# Substitutions in a minibinder against the mechanosensitive channel protein MscS

The target is a mechanosensitive ion channel protein, MscS, from Micrococcaceae; the sequence used here may be a single domain of it.

Target sequence: MAFDDDKQLRELRRVLPLAHLTVGELWLKYFAIGGSAGQFEVEAYLFAAHTLPVLERDLVAQALNEHFMDLGVDVRIPYSAAVDPGGETGSGELGG

Starting binder, 85 residues: SNLTLEEFKKILRRLAEVLIEAAEEEGEFDDSLNNLIANIFKIDKMDDKEVDEEFEKALEIVKKYEGEEKYEEFKKIYEEAKKKR

Modelled complex:
Amino acid sequence: MAFDDDKQLRELRRVLPLAHLTVGELWLKYFAIGGSAGQFEVEAYLFAAHTLPVLERDLVAQALNEHFMDLGVDVRIPYSAAVDPGGETGSGELGG
Amino acid sequence: SNLTLEEFKKILRRLAEVLIEAAEEEGEFDDSLNNLIANIFKIDKMDDKEVDEEFEKALEIVKKYEGEEKYEEFKKIYEEAKKKR
């Protein structure tokens, strides 16, 4: 699997247990906000067996961040621009 | 439940968008899809039962436009999410 450039994935995996979501529930939230990858591809990403395009990774992060906001849990998964060297601040992400 | 009624409404809207795109590519809008589109305009007024009924109809339309495999995949995910409510 790709090496340390998946810092977004590592943070996501660290906080995922706090969400109390099945992979299917996470996928549905991701699909609802515009996700294009299938459940199998998202699941493989979550288990570090495969990667997703930047936009799709950010949508997974957005789905979880919105869920954490709804729960009142003070956690936020960084978006790809924040973890990549030279990434742009404020890249592409709005959610609750 | 980990998914709220409002979240299921968002999912249903997104599914309708995907089906509209598929119908545009096929060049064909059948009556079931046209009915779904009309009902989406009323989605804000739907309760849990009405959303679930519309979801069941939308899944049958997935079968027509996206095929049996996509239908089975989405149906499994939806039914599992529903059981946890």

The target site is largely helical. It presents hydrophobic side chains at W27, L28, F31 and A32, the small G24, and the charged E25 and K29, with Q39 and the loop residues H20, T22, G34 and G38 nearby. The starting binder meets this surface with its N-terminal loop, helix 1 and helix 4.

None of these binders has been made or assayed, so all structures and binding effects are predictions. Each variant is built on and compared with the current lead, the best design up to that point. Substitutions always refer to the binder.

## 1. I11->L and L15->F

Together, I11->L and L15->F in helix 1 give a large predicted loss. In the starting design, binder I11 rests against target L28, F31 and A32, while binder L15 only grazes F31. The variant has no reliably modelled binding mode. Altered shape or added bulk may spoil the fit around target F31, but neither substitution can be singled out. The starting design remains the current lead.

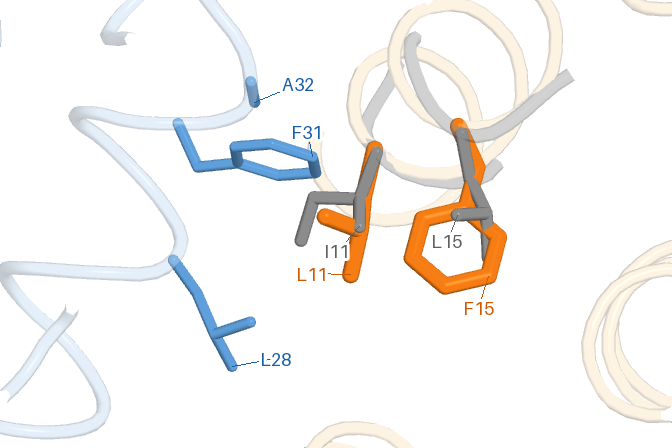
I11->L and L15->F near target L28, F31 and A32, with old side chains in gray, new ones in orange and target residues in blue. Throughout, dashed lines are the polar contacts of just the one model drawn; the description keeps to bonds found in a majority of the models.

## 2. F74->L

Computed binding is essentially unchanged by F74->L in helix 4. The phenylalanine contacts target W27, L28 and F31, whereas the smaller leucine reaches only W27. The wider coverage of the ring therefore seems to add little, at least when another hydrophobic residue takes its place. The substitution is not carried forward.

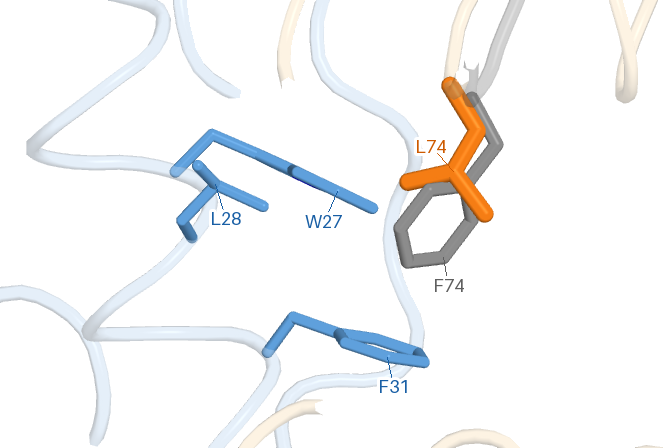
F74->L beside target W27, L28 and F31.

## 3. K84->R

K84->R, near the end of helix 4, is computed to be favorable. The lysine scarcely reaches target T22 and E25; arginine lies against both and forms a salt bridge with E25. Its longer reach and broad guanidinium group plausibly suit this polar, acidic edge of the site. The gain comes even though binder N2 loses its packing and hydrogen bond with target E25 and its backbone hydrogen bond to target K29. This variant becomes the current lead.

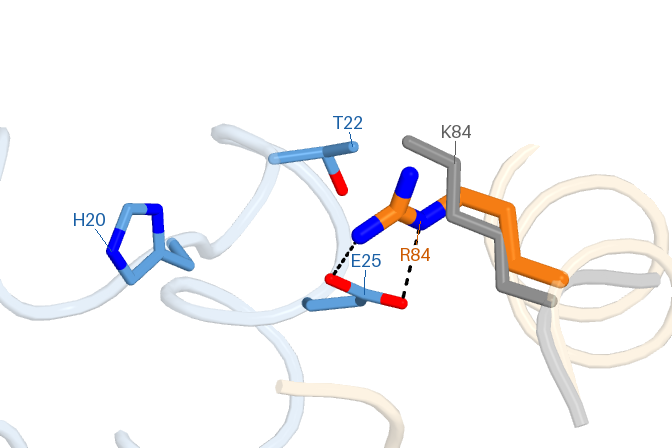
K84->R with target H20, T22 and E25.

## 4. I77->F and R84->K

With I77->F and R84->K in helix 4, computed binding goes down sharply. Binder F77 touches the same target residues as the isoleucine: G24, W27, L28 and Q39. Binder K84 retains the salt bridge to target E25 but loses contact with T22. Undoing the previous substitution probably accounts for some of the loss, and the bulky ring may fit poorly so close to the target helix, although its effect is not isolated. Neither change is kept.

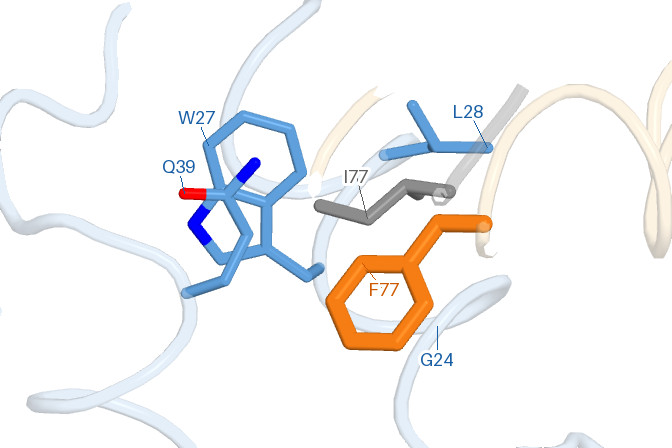
I77->F facing target G24, W27, L28 and Q39.

## 5. R14->I

R14->I in helix 1 is computed to be strongly unfavorable. The arginine lies across target F31 and A32, and with isoleucine the binder can no longer be placed with confidence. Arginine can pack through its long, flexible chain while leaving its charge exposed to water, an arrangement that a short, branched residue probably cannot reproduce. The current lead keeps R14.

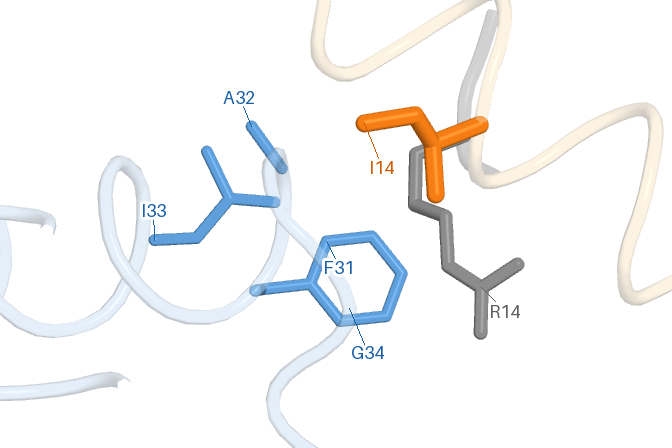
R14->I, with the variant laid onto the earlier design's pose, near target F31, A32, I33 and G34.

## 6. I77->A

I77->A in helix 4 gives a predicted gain. Alanine still contacts target G24, W27 and L28, giving up only Q39. Meanwhile binder E73, one turn away, gains packing against target W27 and G38 and a hydrogen bond to the backbone of target Q39. A likely explanation is that a small side chain opposite a glycine lets the helices settle together, bringing neighboring residues into reach. The variant, carrying A77 and R84, becomes the current lead.

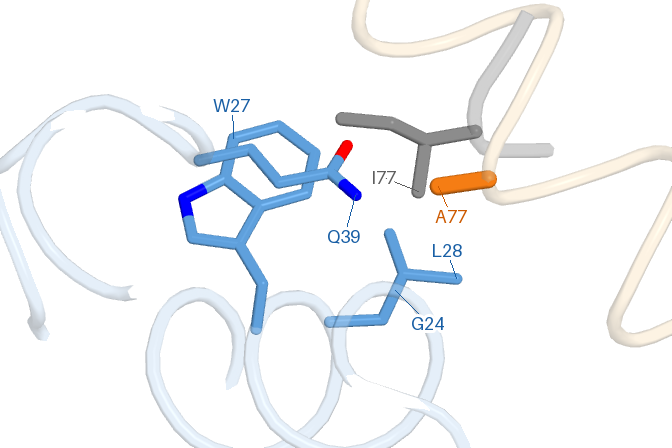
I77->A facing target G24, W27, L28 and Q39.

## 7. R14->I

Made in the A77 background, R14->I produces a large predicted loss. Here the arginine contacts target F31, A32 and G34, whereas isoleucine merely brushes target A32 and I33. The binder shifts position, and its V18 loses contact with target F31. This suggests that R14 helps to seat helix 1 as a whole. The variant is set aside.

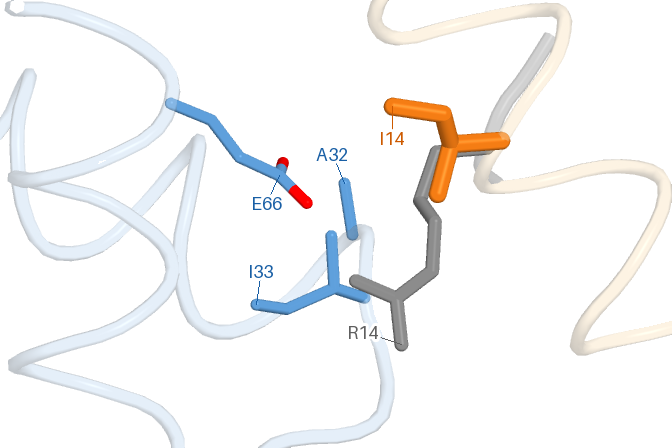
R14->I, with the old binder laid onto the new pose, near target A32, I33 and E66.

## 8. F74->L

F74->L, now alongside A77 and R84, is computed to be about neutral. Leucine maintains the contacts with target W27 and F31 and loses the one with L28. As in variant 2, this helix 4 position appears to accept either an aromatic or an aliphatic side chain. The current lead retains F74.

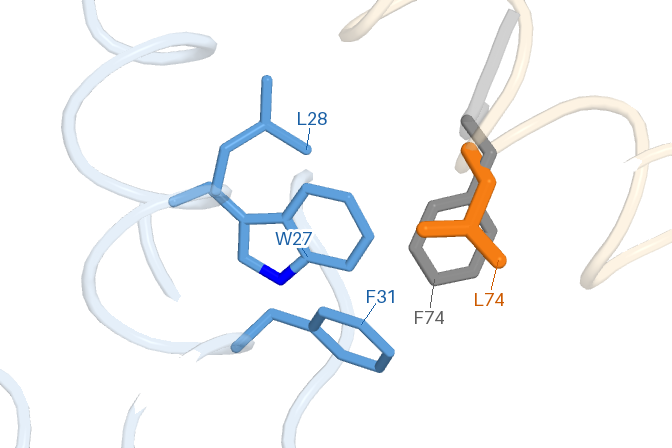
F74->L with target W27, L28 and F31.

## 9. R14->L

Computed binding goes down steeply with R14->L. The arginine's packing against target F31, A32 and G34 gives way to a complex too uncertain to interpret. Leucine favors helices and lacks the beta branch of isoleucine, so branching near the backbone is unlikely to be the whole explanation at this position. Reach or the charged tip may matter more. The substitution is dropped.

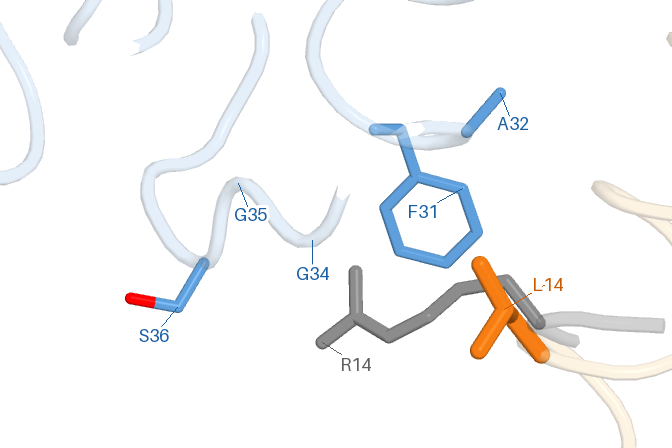
R14->L near target F31, A32, G34, G35 and S36.

## 10. L3->Y and R84->Y

The combination of L3->Y and R84->Y is computed to be highly unfavorable. In the current lead, L3 in the binder's N-terminal loop nestles against target E25, L28 and K29. Binder R84 contacts target T22, pairs with E25 and, in this background, hydrogen bonds to the backbone of target H20. No dependable pose emerges for the variant. Tyrosine cannot form the salt bridge at position 84 and may be too bulky at position 3, but these effects cannot be separated. Neither is carried forward.

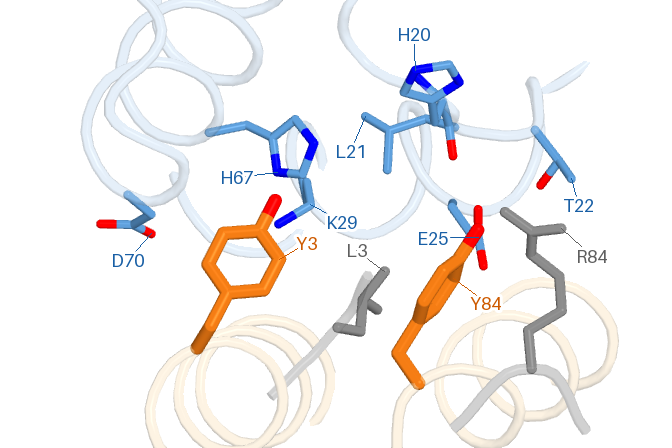
R84->Y and L3->Y, with the variant laid onto the earlier design's pose, near target H20, L21, T22, E25, K29, H67 and D70.

## 11. R84->H

A large predicted loss follows R84->H. Histidine makes only glancing contact with target E25, forfeiting the salt bridge, the packing against target T22 and the hydrogen bond to the target H20 backbone. Being shorter than arginine and mostly uncharged at neutral pH, it seems poorly equipped to span the gap from the end of helix 4. R84 stays.

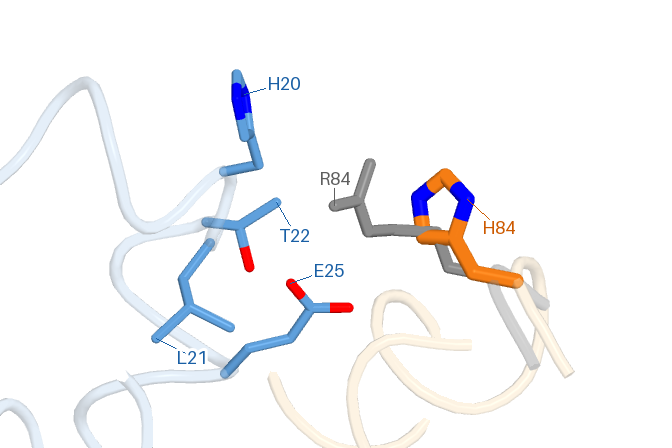
R84->H beside target H20, L21, T22 and E25.

## 12. I11->R

I11->R in helix 1 sends computed binding far down. The isoleucine sits on target L28 and F31, in the hydrophobic middle of the site, and the arginine variant has no well-defined position on the target. Burying a large charged group there would probably cost both hydration and fit. Variant 1 is consistent with a sensitive position, though it also changes binder L15. The current lead keeps I11.

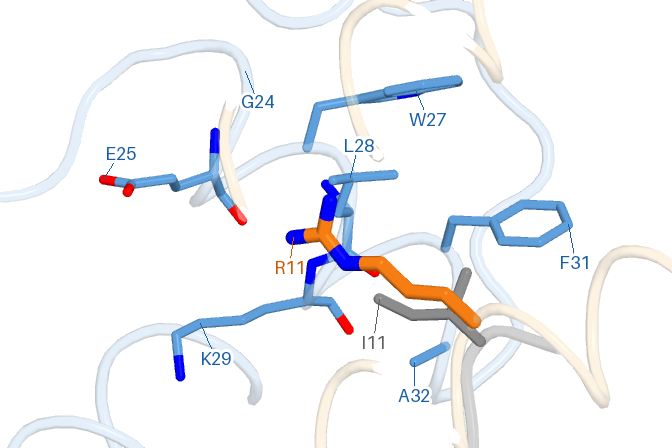
I11->R, with the variant laid onto the earlier design's pose, near target G24, E25, W27, L28, K29, F31 and A32.

## 13. R14->Y

R14->Y gives a large predicted loss. Where arginine covers target F31, A32 and G34, tyrosine yields no trustworthy model of the complex. An aromatic ring might seem a natural partner for target F31, but its rigid shape and neutral hydroxyl apparently do not replace a flexible chain with a charged end. The variant is not retained.

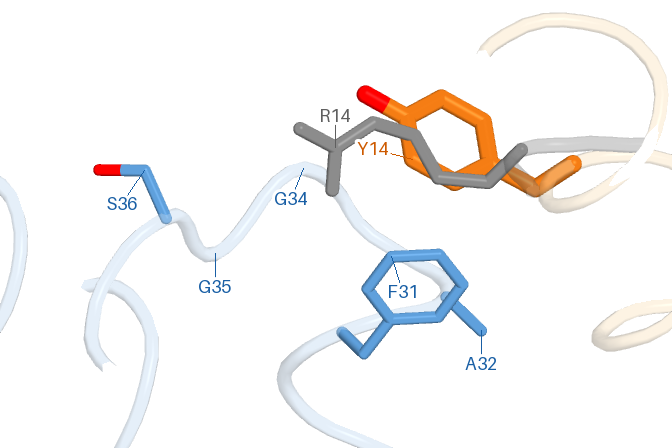
R14->Y near target F31, A32, G34, G35 and S36.

## 14. E7->K

The charge reversal E7->K in helix 1 is computed to be strongly unfavorable. Binder E7 forms a salt bridge with target K29 but also lies near the like-charged target D70. Lysine could in principle pair with D70, at the price of facing the positive K29. The variant's placement is too uncertain to show its contacts, but the outcome suggests that pairing with K29 matters more. E7 is kept.

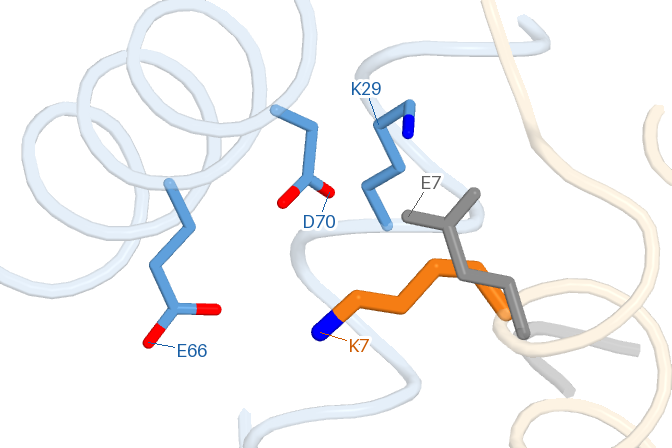
E7->K, with the variant laid onto the earlier design's pose, near target K29, E66 and D70.

## 15. R84->T

Computed binding goes down with R84->T. Threonine hydrogen bonds to target E25, but lacks arginine's salt bridge and its contacts with target T22 and the H20 backbone. That hydrogen bond may explain why the loss is smaller than with histidine: a neutral donor seems to compensate in part for a long, positive side chain. The current lead is unchanged.

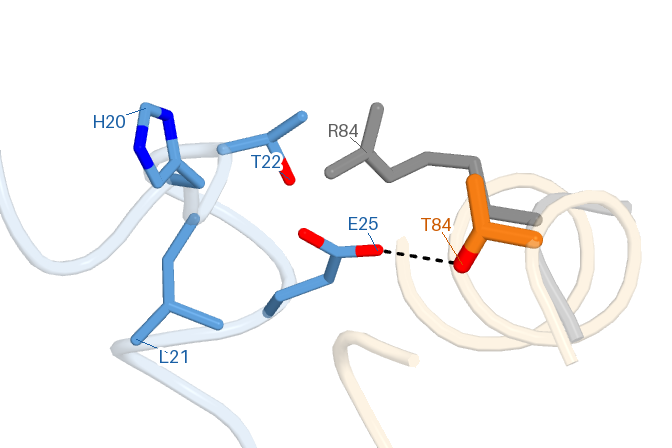
R84->T beside target H20, L21, T22 and E25.

## 16. F41->E and E66->L

Pairing F41->E in helix 2 with E66->L in helix 3 gives a predicted gain. Neither position makes persistent contact with the target before or after, so the contacts do not explain the result. An indirect effect on the binder's own fold is possible, and neither substitution can be credited alone. Both are carried into the new current lead.

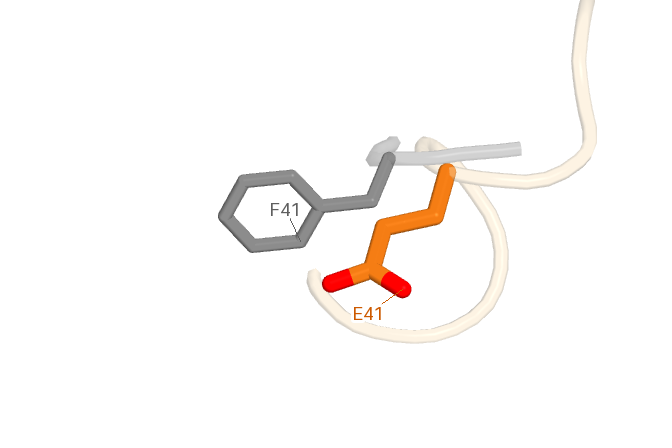
F41->E, with no target residue close enough to be drawn.

## 17. E80->L

E80->L in helix 4 leaves computed binding about level. The glutamate only skims target T22, whereas leucine packs against it. Added nonpolar contact with this polar loop residue appears to be worth little, a reminder that a new contact need not improve a design. The substitution is not adopted.

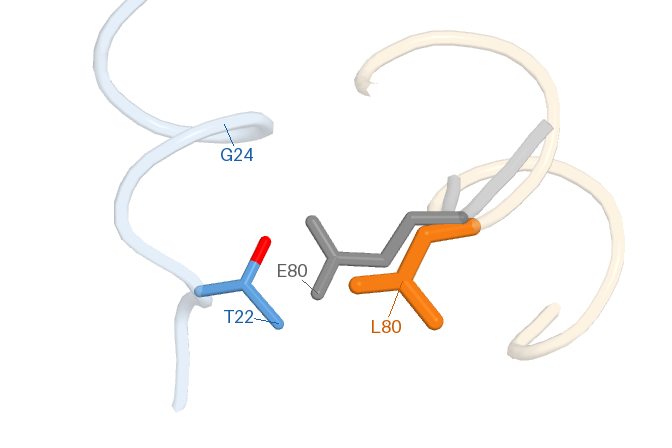
E80->L near target T22 and G24.

## 18. R14->W

R14->W is computed to be very unfavorable. The current lead's arginine rests on target F31 and A32, while the tryptophan variant cannot be docked with any certainty. Together with isoleucine, leucine and tyrosine, this suggests that nonpolar surface, whether small or large, is not enough at position 14. The current lead stands.

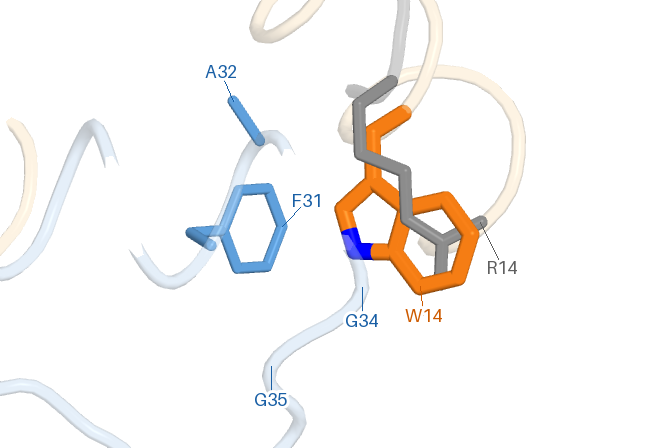
R14->W near target F31, A32, G34 and G35.

## The final design and what the predictions favor

The best design overall is variant 16, which carries F41->E, E66->L, I77->A and K84->R. It shows a large predicted gain over the starting design, and its interface is modelled with confidence.

Final sequence: SNLTLEEFKKILRRLAEVLIEAAEEEGEFDDSLNNLIANIEKIDKMDDKEVDEEFEKALEIVKKYLGEEKYEEFKKAYEEAKKRR

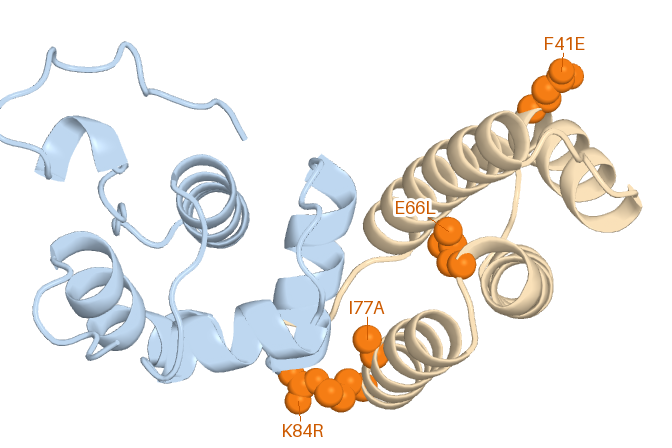
The whole final complex, with the target in pale blue, the binder in pale orange and the side chains that differ from the start as orange spheres.

The predictions favor a binder that covers the target's W27, L28 and F31 with nonpolar side chains. Binder L3 and I11 meet target L28, while binder I11, L15 and V18 gather around target F31. Binder position 74 contacts the same patch and does about equally well with phenylalanine or leucine. At binder position 77, opposite target G24, alanine is preferred to isoleucine, apparently because it lets binder E73 reach the backbone of target Q39.

Around this center, the predictions favor particular charged residues on the binder: glutamate at 7 to pair with target K29, arginine at 14 to lie across target F31 and A32, and arginine at 84 to engage target E25, T22 and the H20 backbone. Binder E41 and L66 are favored as a pair, for reasons the interface does not reveal.

The predictions argue against arginine at binder position 11, a charge reversal at 7, aliphatic or aromatic replacements at 14, and shorter or neutral side chains at 84. Aromatic residues at 3, 15 and 77 also warrant caution, although each appears only alongside another substitution.